The target is a MaoC family dehydratase from a Deltaproteobacteria bacterium.

Target sequence: MKVSFATYDELRGAIGREVALSDWVPVTQAQIDGFAAVTGAGEAPGLFLLSLWPRIGYGLLSLPEAAFSVNYGLESAHFFEPVRAGHRVRVRLAPSAVADVPGGVQINWRVAFEIEGRDGPALVAETVSRRYAR

Starting nanobody, numbered sequentially along the chain: QVQLVESGGGLVRTGGSLRLSCAASGSALPVAVTKWYRQAPGLQREWIATIVVAQQGIYASSVEGRFTGSRENEETVYLYLNNLEPEDTAVYYCEVYSEHDQSKYWGQGTQVTVSS

Backbone model:
Amino acid sequence: MKVSFATYDELRGAIGREVALSDWVPVTQAQIDGFAAVTGAGEAPGLFLLSLWPRIGYGLLSLPEAAFSVNYGLESAHFFEPVRAGHRVRVRLAPSAVADVPGGVQINWRVAFEIEGRDGPALVAETVSRRYAR
Amino acid sequence: QVQLVESGGGLVRTGGSLRLSCAASGSALPVAVTKWYRQAPGLQREWIATIVVAQQGIYASSVEGRFTGSRENEETVYLYLNNLEPEDTAVYYCEVYSEHDQSKYWGQGTQVTVSS
Repeated sequence: MKVSFATYDELRGAIGREVALSDWVPVTQAQIDGFAAVTGAGEAPGLFLLSLWPRIGYGLLSLPEAAFSVNYGLESAHFFEPVRAGHRVRVRLAPSAVADVPGGVQINWRVAFEIEGRDGPALVAETVSRRYAR
Repeated sequence: QVQLVESGGGLVRTGGSLRLSCAASGSALPVAVTKWYRQAPGLQREWIATIVVAQQGIYASSVEGRFTGSRENEETVYLYLNNLEPEDTAVYYCEVYSEHDQSKYWGQGTQVTVSS
């Protein structure tokens, strides 16, 4: 079930609190191999795990209508534990900032990935997204 | 053969500091990830820190800002406990994950007691 915010003021009221937790999502060897083929890497780096955030995150949230949205940037990303094929992962989300920008809103998200069976986050990032009305 | 030894526990007063050590040997090497846990009497074991490189780590909210971990070399990780409070009293454990055999190792724990 998606977590719904009818207005950005509701989202501002949630800054600093976890608002969503995804289901466990499997990491497959095919995904790792595909990422390695693109990047030339021999391991499943933390960047692969980070790359899953927009897909998983959009599935958890219902936000006010926007004409389009952008993965605008990252303030930070830190990697604490490697992911392997056969692991399952999940995402915890909390808004960390909500700011007006020309034509839209900027939302910073604290994104924390966990690996099933391992305590503590495997990756923590602060992402920056923007949603525009037109 | 002993794979993992915690040390550095002891009795300190409220506000005091301790340095815990997690030393790995044998098949626990090379250490990929070190995690710290604690268990107070009658409570479940609590994850408190994950230490990866040098001074990079992530901490449970209950200890963030007071506890700091660092990896000194391939064998040894420290956990610095500052501004200790009576509720920090517990047996402290480290867990290491070894990439070599892809296994987890635990120590026997080191007691930390914080008096008023």

All structures and binding outcomes here come from computed predictions, not from measurements.

## Design 1: Lys104 to Leu

Is the edit Lys104 to Leu expected to enhance affinity, leave it alone or harm it?

Prediction: Enhance it. In the binder's CDR3, Lys104 holds a positive charge near the target's positive Arg118. Leucine rests against that arginine instead, and binder Val33 gains contact with target Glu81. Replacing repulsion with packing probably explains the gain. This becomes the best design so far.

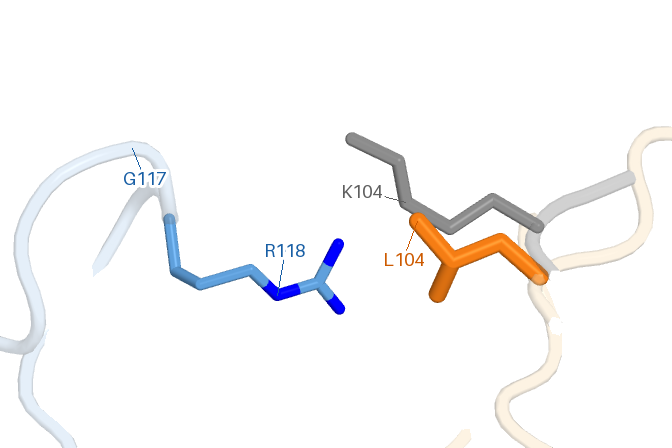
Lys104 to Leu beside target Gly117 and Arg118, with the old side chain gray, the new one orange and target residues blue. These views use one predicted model apiece and draw its polar contacts as dashes; the description keeps to bonds found in a majority of the models.

## Design 2: Gly57 to His

Does Gly57 to His improve predicted binding?

Prediction: No, it is a large regression. Gly57 in CDR2 only grazes target Phe80, and with histidine the binder cannot be placed reliably. The loop may need glycine's small size or backbone freedom. Glycine stays.

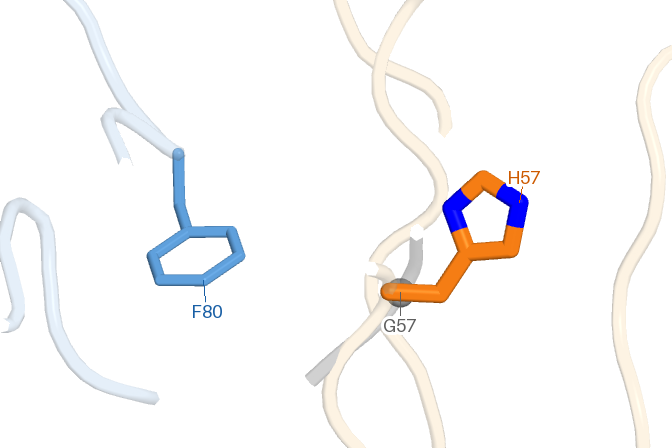
Gly57 to His near target Phe80.

## Design 3: Val53 to Ile

Can Val53 to Ile out-bind the best design so far in the model?

Prediction: No, it roughly ties. Neither side chain at this CDR2 position keeps a contact with the target, so the extra carbon seems to have nothing to offer. Valine is kept.

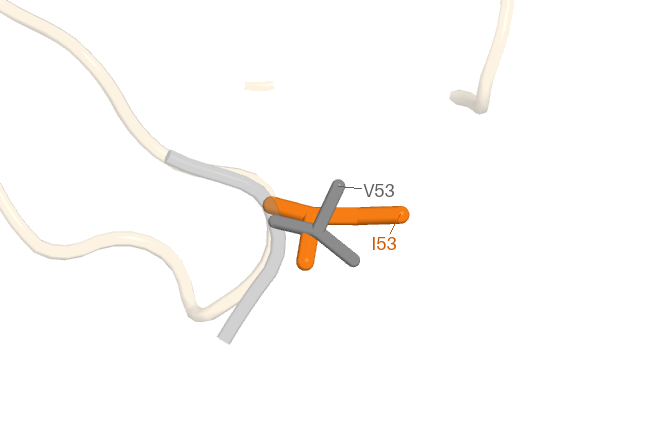
Val53 to Ile, with no target residue close enough to be drawn.

## Design 4: Gln102 to Trp

How does Gln102 to Trp change computed affinity?

Prediction: It probably lowers it sharply. Gln102 in CDR3 brushes target Arg84. Tryptophan can stack against arginine, but here it leaves the binder's placement uncertain, perhaps because the ring is too bulky. The edit is dropped.

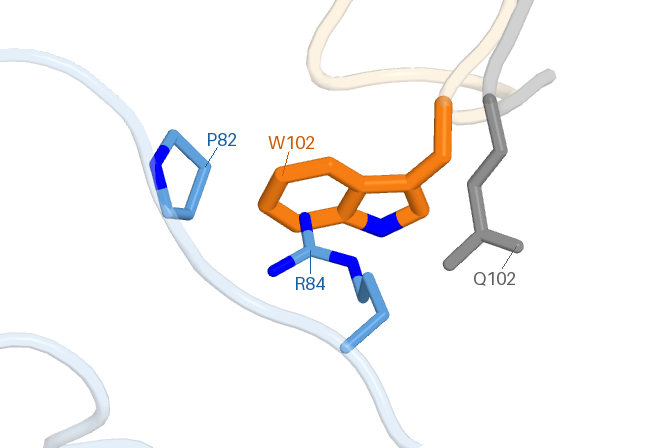
Gln102 to Trp, laid onto the earlier design's pose, near target Pro82 and Arg84.

## Design 5: Glu99 to Arg

Is the predicted effect of Glu99 to Arg enhancing, neutral or detrimental?

Prediction: Detrimental. Glu99 in CDR3 forms a salt bridge with target Arg84 in the starting design, though it has no lasting contact in the best design so far. Arginine just reaches target Glu43, while binder Thr50 gains contact with target Phe80. A positive charge near Arg84 may be the cost. Glutamate stays.

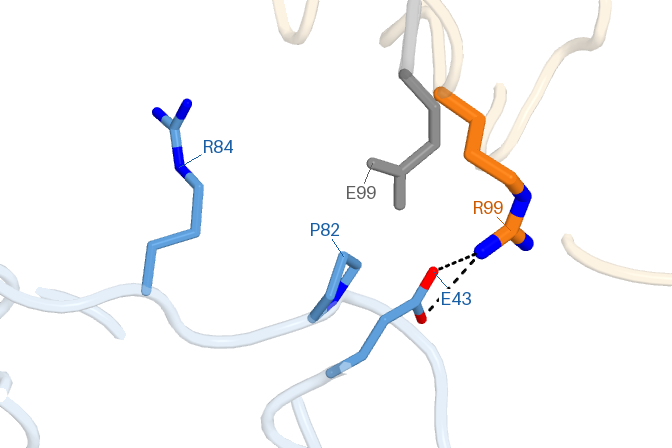
Glu99 to Arg with target Glu43, Pro82 and Arg84.

## Design 6: Leu104 to Asp

Is Leu104 to Asp an improvement in modelled binding?

Prediction: No, a regression. Aspartate trades leucine's packing against target Arg118 for a salt bridge. Binder Glu95 already pairs with that arginine, so a second acid may not repay the cost of shedding its water. Leucine, which fares better than either charge tried, remains.

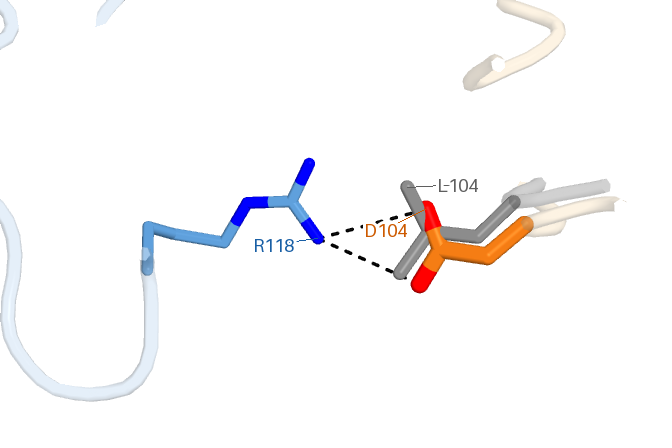
Leu104 to Asp beside target Arg118.

## Design 7: Gln55 to Leu

Is Gln55 to Leu expected to out-bind the best design so far?

Prediction: No, it falls short. Neither residue at this CDR2 position holds on to the target, so the contacts do not explain the loss. Glutamine is retained.

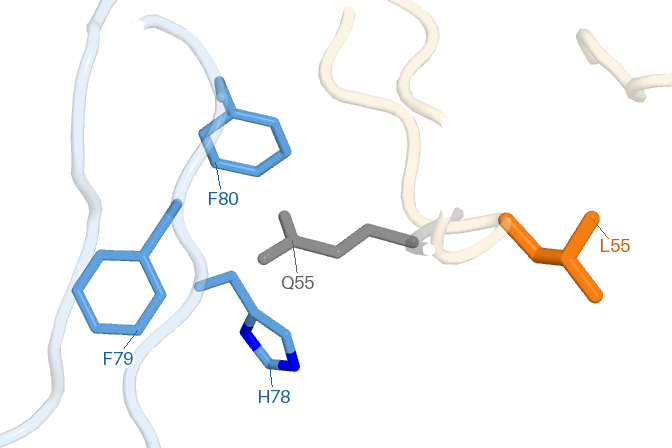
Gln55 to Leu near target His78, Phe79 and Phe80.

## Design 8: Ala32 to Asn

What does Ala32 to Asn do to predicted affinity?

Prediction: It probably lowers it greatly. Ala32 in CDR1 has no consistent target contact, yet asparagine leaves no dependable model of the complex. The larger side chain might disturb the loop itself. Alanine stays.

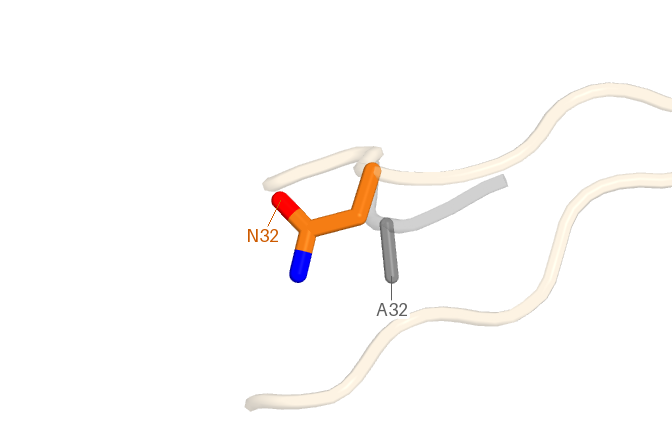
Ala32 to Asn, with no target residue within drawing range.

## Design 9: Ile58 to Tyr

Does the model class Ile58 to Tyr as enhancing, neutral or detrimental to affinity?

Prediction: Strongly detrimental. Ile58 in CDR2 lies against target Phe80 and Pro121, a nonpolar patch that suits a branched aliphatic side chain. With tyrosine, no convincing binding arrangement emerges, which suggests the ring does not fit. Isoleucine is kept.

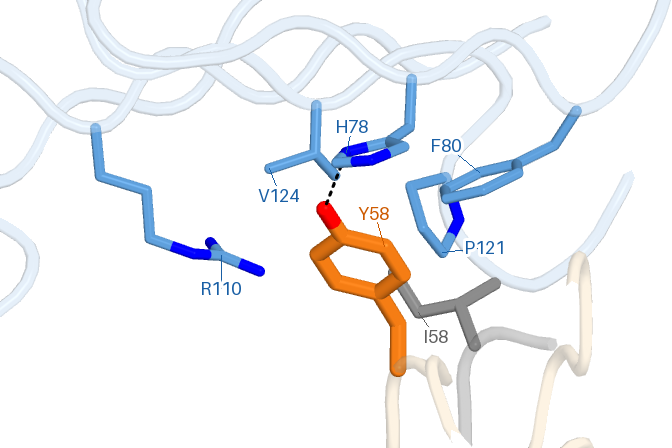
Ile58 to Tyr among target His78, Phe80, Arg110, Pro121 and Val124.

## Design 10: Val52 to Ala

Does Val52 to Ala represent an improvement in predicted binding?

Prediction: Yes, an improvement. Alanine keeps valine's contact with target Phe80. Its CDR2 neighbors gain contacts, Thr50 with Phe80 and Gln56 with target His78, although binder Leu104 loses its packing against target Arg118. The smaller residue may let the loop settle closer. The edit is carried forward with Leu104.

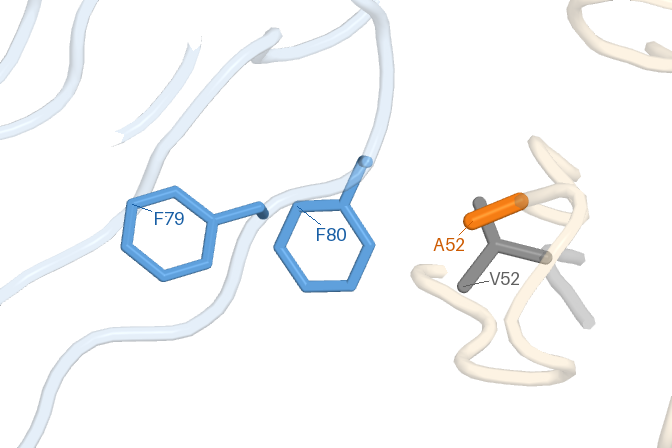
Val52 to Ala beside target Phe79 and Phe80.

## Design 11: Ala32 to Tyr

Can Ala32 to Tyr beat the best design so far on computed binding?

Prediction: No, it falls far short. Ala32 now lightly touches target Pro82 and Arg84, whereas tyrosine finds no lasting contact. Together with the asparagine result, this suggests that CDR1 needs a small residue here. The edit is discarded.

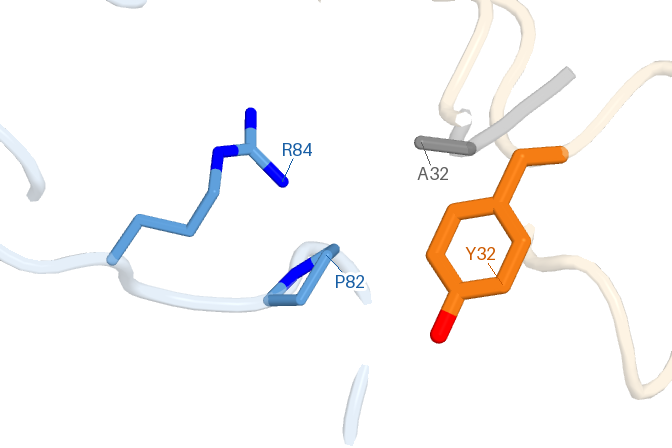
Ala32 to Tyr near target Pro82 and Arg84.

## Design 12: Tyr97 to Ala

How does Tyr97 to Ala change modelled affinity?

Prediction: It probably raises it. Tyr97 in CDR3 leans on target Arg84, while alanine only skims target Arg118. Binder Gln102 takes over the packing against Arg84, and binder Glu99 loses a salt bridge to it. Removing the ring may let the loop fit more comfortably. Ala97 joins Ala52 and Leu104 in the best design so far.

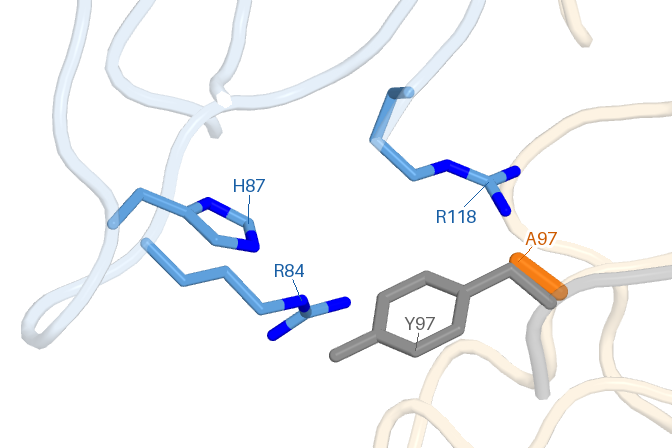
Tyr97 to Ala with target Arg84, His87 and Arg118.

## Design 13: Val33 to Tyr

Is Val33 to Tyr predicted to help, spare or harm affinity?

Prediction: Harm it. Val33 in CDR1 sits against target Glu81. Tyrosine keeps that contact, reaches target Pro82 and hydrogen bonds to target Glu81 and Arg118, but binder Lys35 no longer rests on Arg118. The added contacts may come at the expense of this neighbor's fit. Valine stays.

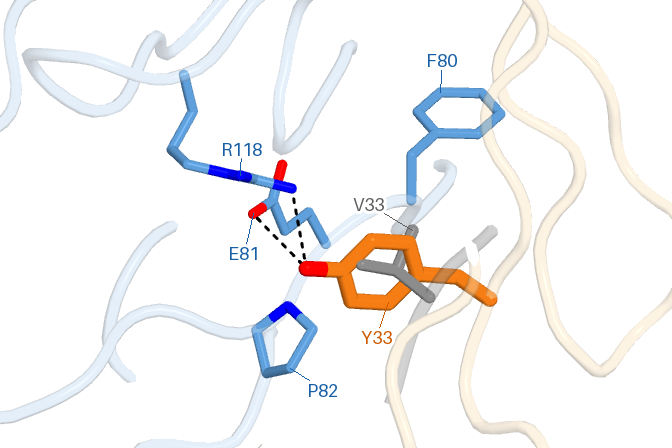
Val33 to Tyr among target Phe80, Glu81, Pro82 and Arg118.

## Design 14: Gln102 to Asn

Does Gln102 to Asn improve computed binding?

Prediction: No, it is neither better nor worse. The shorter amide keeps the contact with target Arg84 and adds a hydrogen bond to target His87. That bond may simply replace one with water. Glutamine is retained.

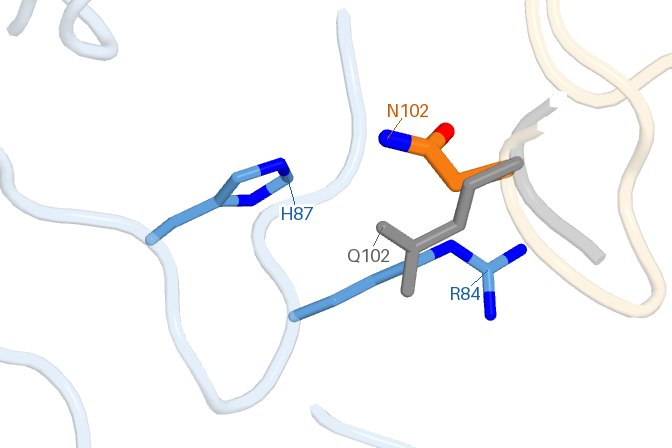
Gln102 to Asn beside target Arg84 and His87.

## Design 15: Lys35 to Asn

Can Lys35 to Asn out-bind the best design so far in the model?

Prediction: No, it falls far behind. Lys35 in CDR1 forms a salt bridge with target Glu81, hydrogen bonds to the backbone of target Asp119 and lies along target Arg118 despite their like charges. With asparagine, the binder has no reliable position, probably because a short, neutral side chain cannot make these links. Lysine stays.

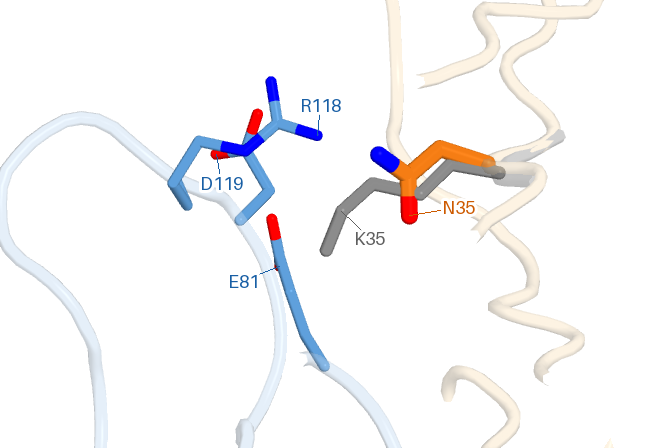
Lys35 to Asn, laid onto the earlier design's pose, with target Glu81, Arg118 and Asp119.

## Design 16: Gln56 to Ser

What happens to predicted affinity with Gln56 to Ser?

Prediction: It is probably about unchanged. Gln56 in CDR2 hydrogen bonds to the backbone of target Phe79 and contacts target Phe80. Serine keeps only the Phe80 contact, so the hydrogen bond appears dispensable. The edit is not adopted.

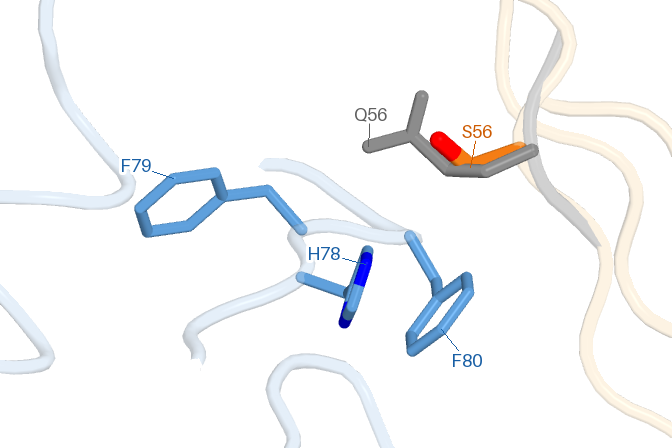
Gln56 to Ser beside target His78, Phe79 and Phe80.

## Design 17: Ala52 to Met

Is the computed effect of Ala52 to Met enhancing, neutral or detrimental?

Prediction: Strongly detrimental. Methionine keeps alanine's contact with target Phe80 and extends to target Pro82, but binder Gln56 loses touch with Phe80. Since alanine also outdoes valine, bulk here probably holds CDR2 away from its best fit. Alanine remains.

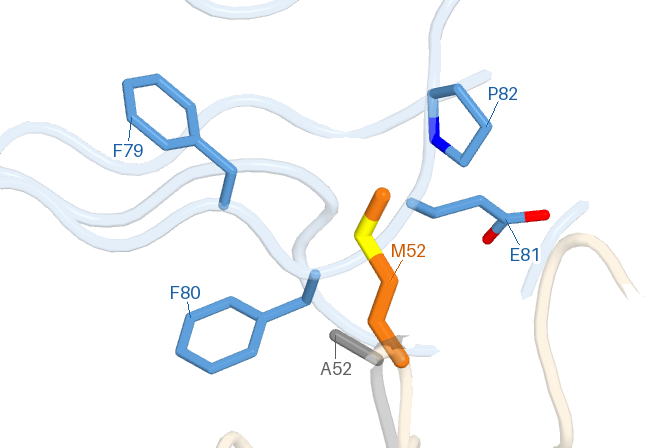
Ala52 to Met with target Phe79, Phe80, Glu81 and Pro82.

## Design 18: Val33 to Gly

Is Val33 to Gly an improvement in predicted binding?

Prediction: No, a large regression. Glycine gives up valine's packing against target Glu81 and merely grazes target Phe80. It may leave a gap or loosen CDR1. Given the tyrosine result, a medium side chain seems to fit best. Valine is kept.

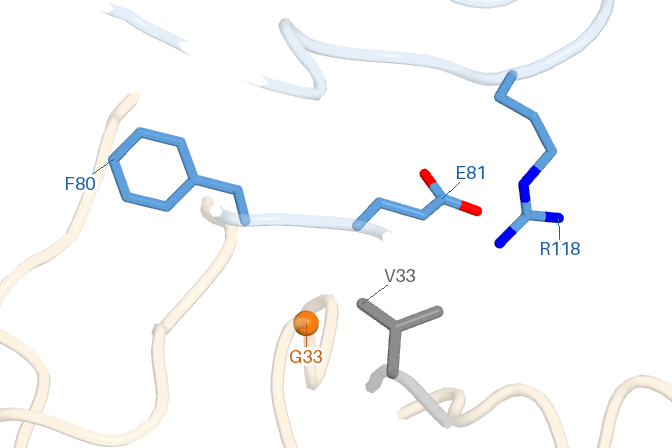
Val33 to Gly near target Phe80, Glu81 and Arg118.

## The best design

The best design overall is Design 12, which carries Val52 to Ala, Tyr97 to Ala and Lys104 to Leu. It is predicted to bind far better than the starting nanobody, and its interface is modelled with confidence.

Final sequence: QVQLVESGGGLVRTGGSLRLSCAASGSALPVAVTKWYRQAPGLQREWIATIAVAQQGIYASSVEGRFTGSRENEETVYLYLNNLEPEDTAVYYCEVASEHDQSLYWGQGTQVTVSS

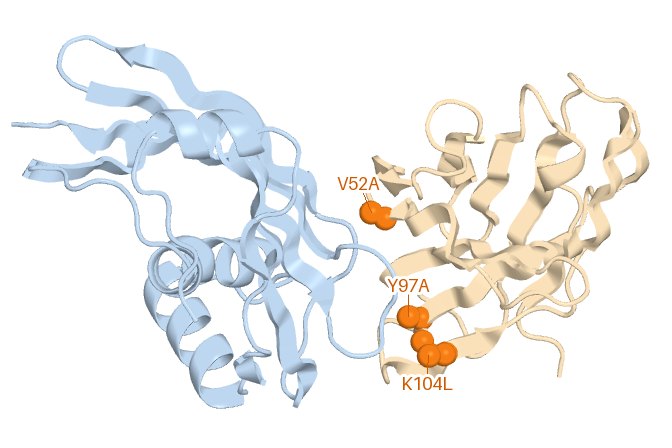
The whole final complex, with the target pale blue, the binder pale orange and the side chains that differ from the start as orange spheres.

## What this target wants

The predictions favor a close fit around target Phe80, supplied by binder Thr50, Ala52, Gln56 and Ile58. Position 52 does best small and position 58 aliphatic, while position 56 accepts serine and Gly57 is best left alone.

At target Glu81, Arg118 and Asp119, they favor a long, positive Lys35 with a medium, nonpolar Val33 nearby. Binder Glu95 pairs with Arg118, and position 104 does better with leucine than with either charge. Framework Tyr37 hydrogen bonds to Asp119 and framework Trp47 covers target Asp119 to Pro121, though these two and Glu95 are untested by edits.

Near target Arg84, the predictions favor alanine over tyrosine at binder position 97, glutamate over arginine at 99, and an amide at 102. They argue against added bulk at binder positions 32, 33, 52, 57, 58 and 102, and against stripping back Val33 or Lys35. An extra hydrogen bond or salt bridge does not by itself improve predicted binding.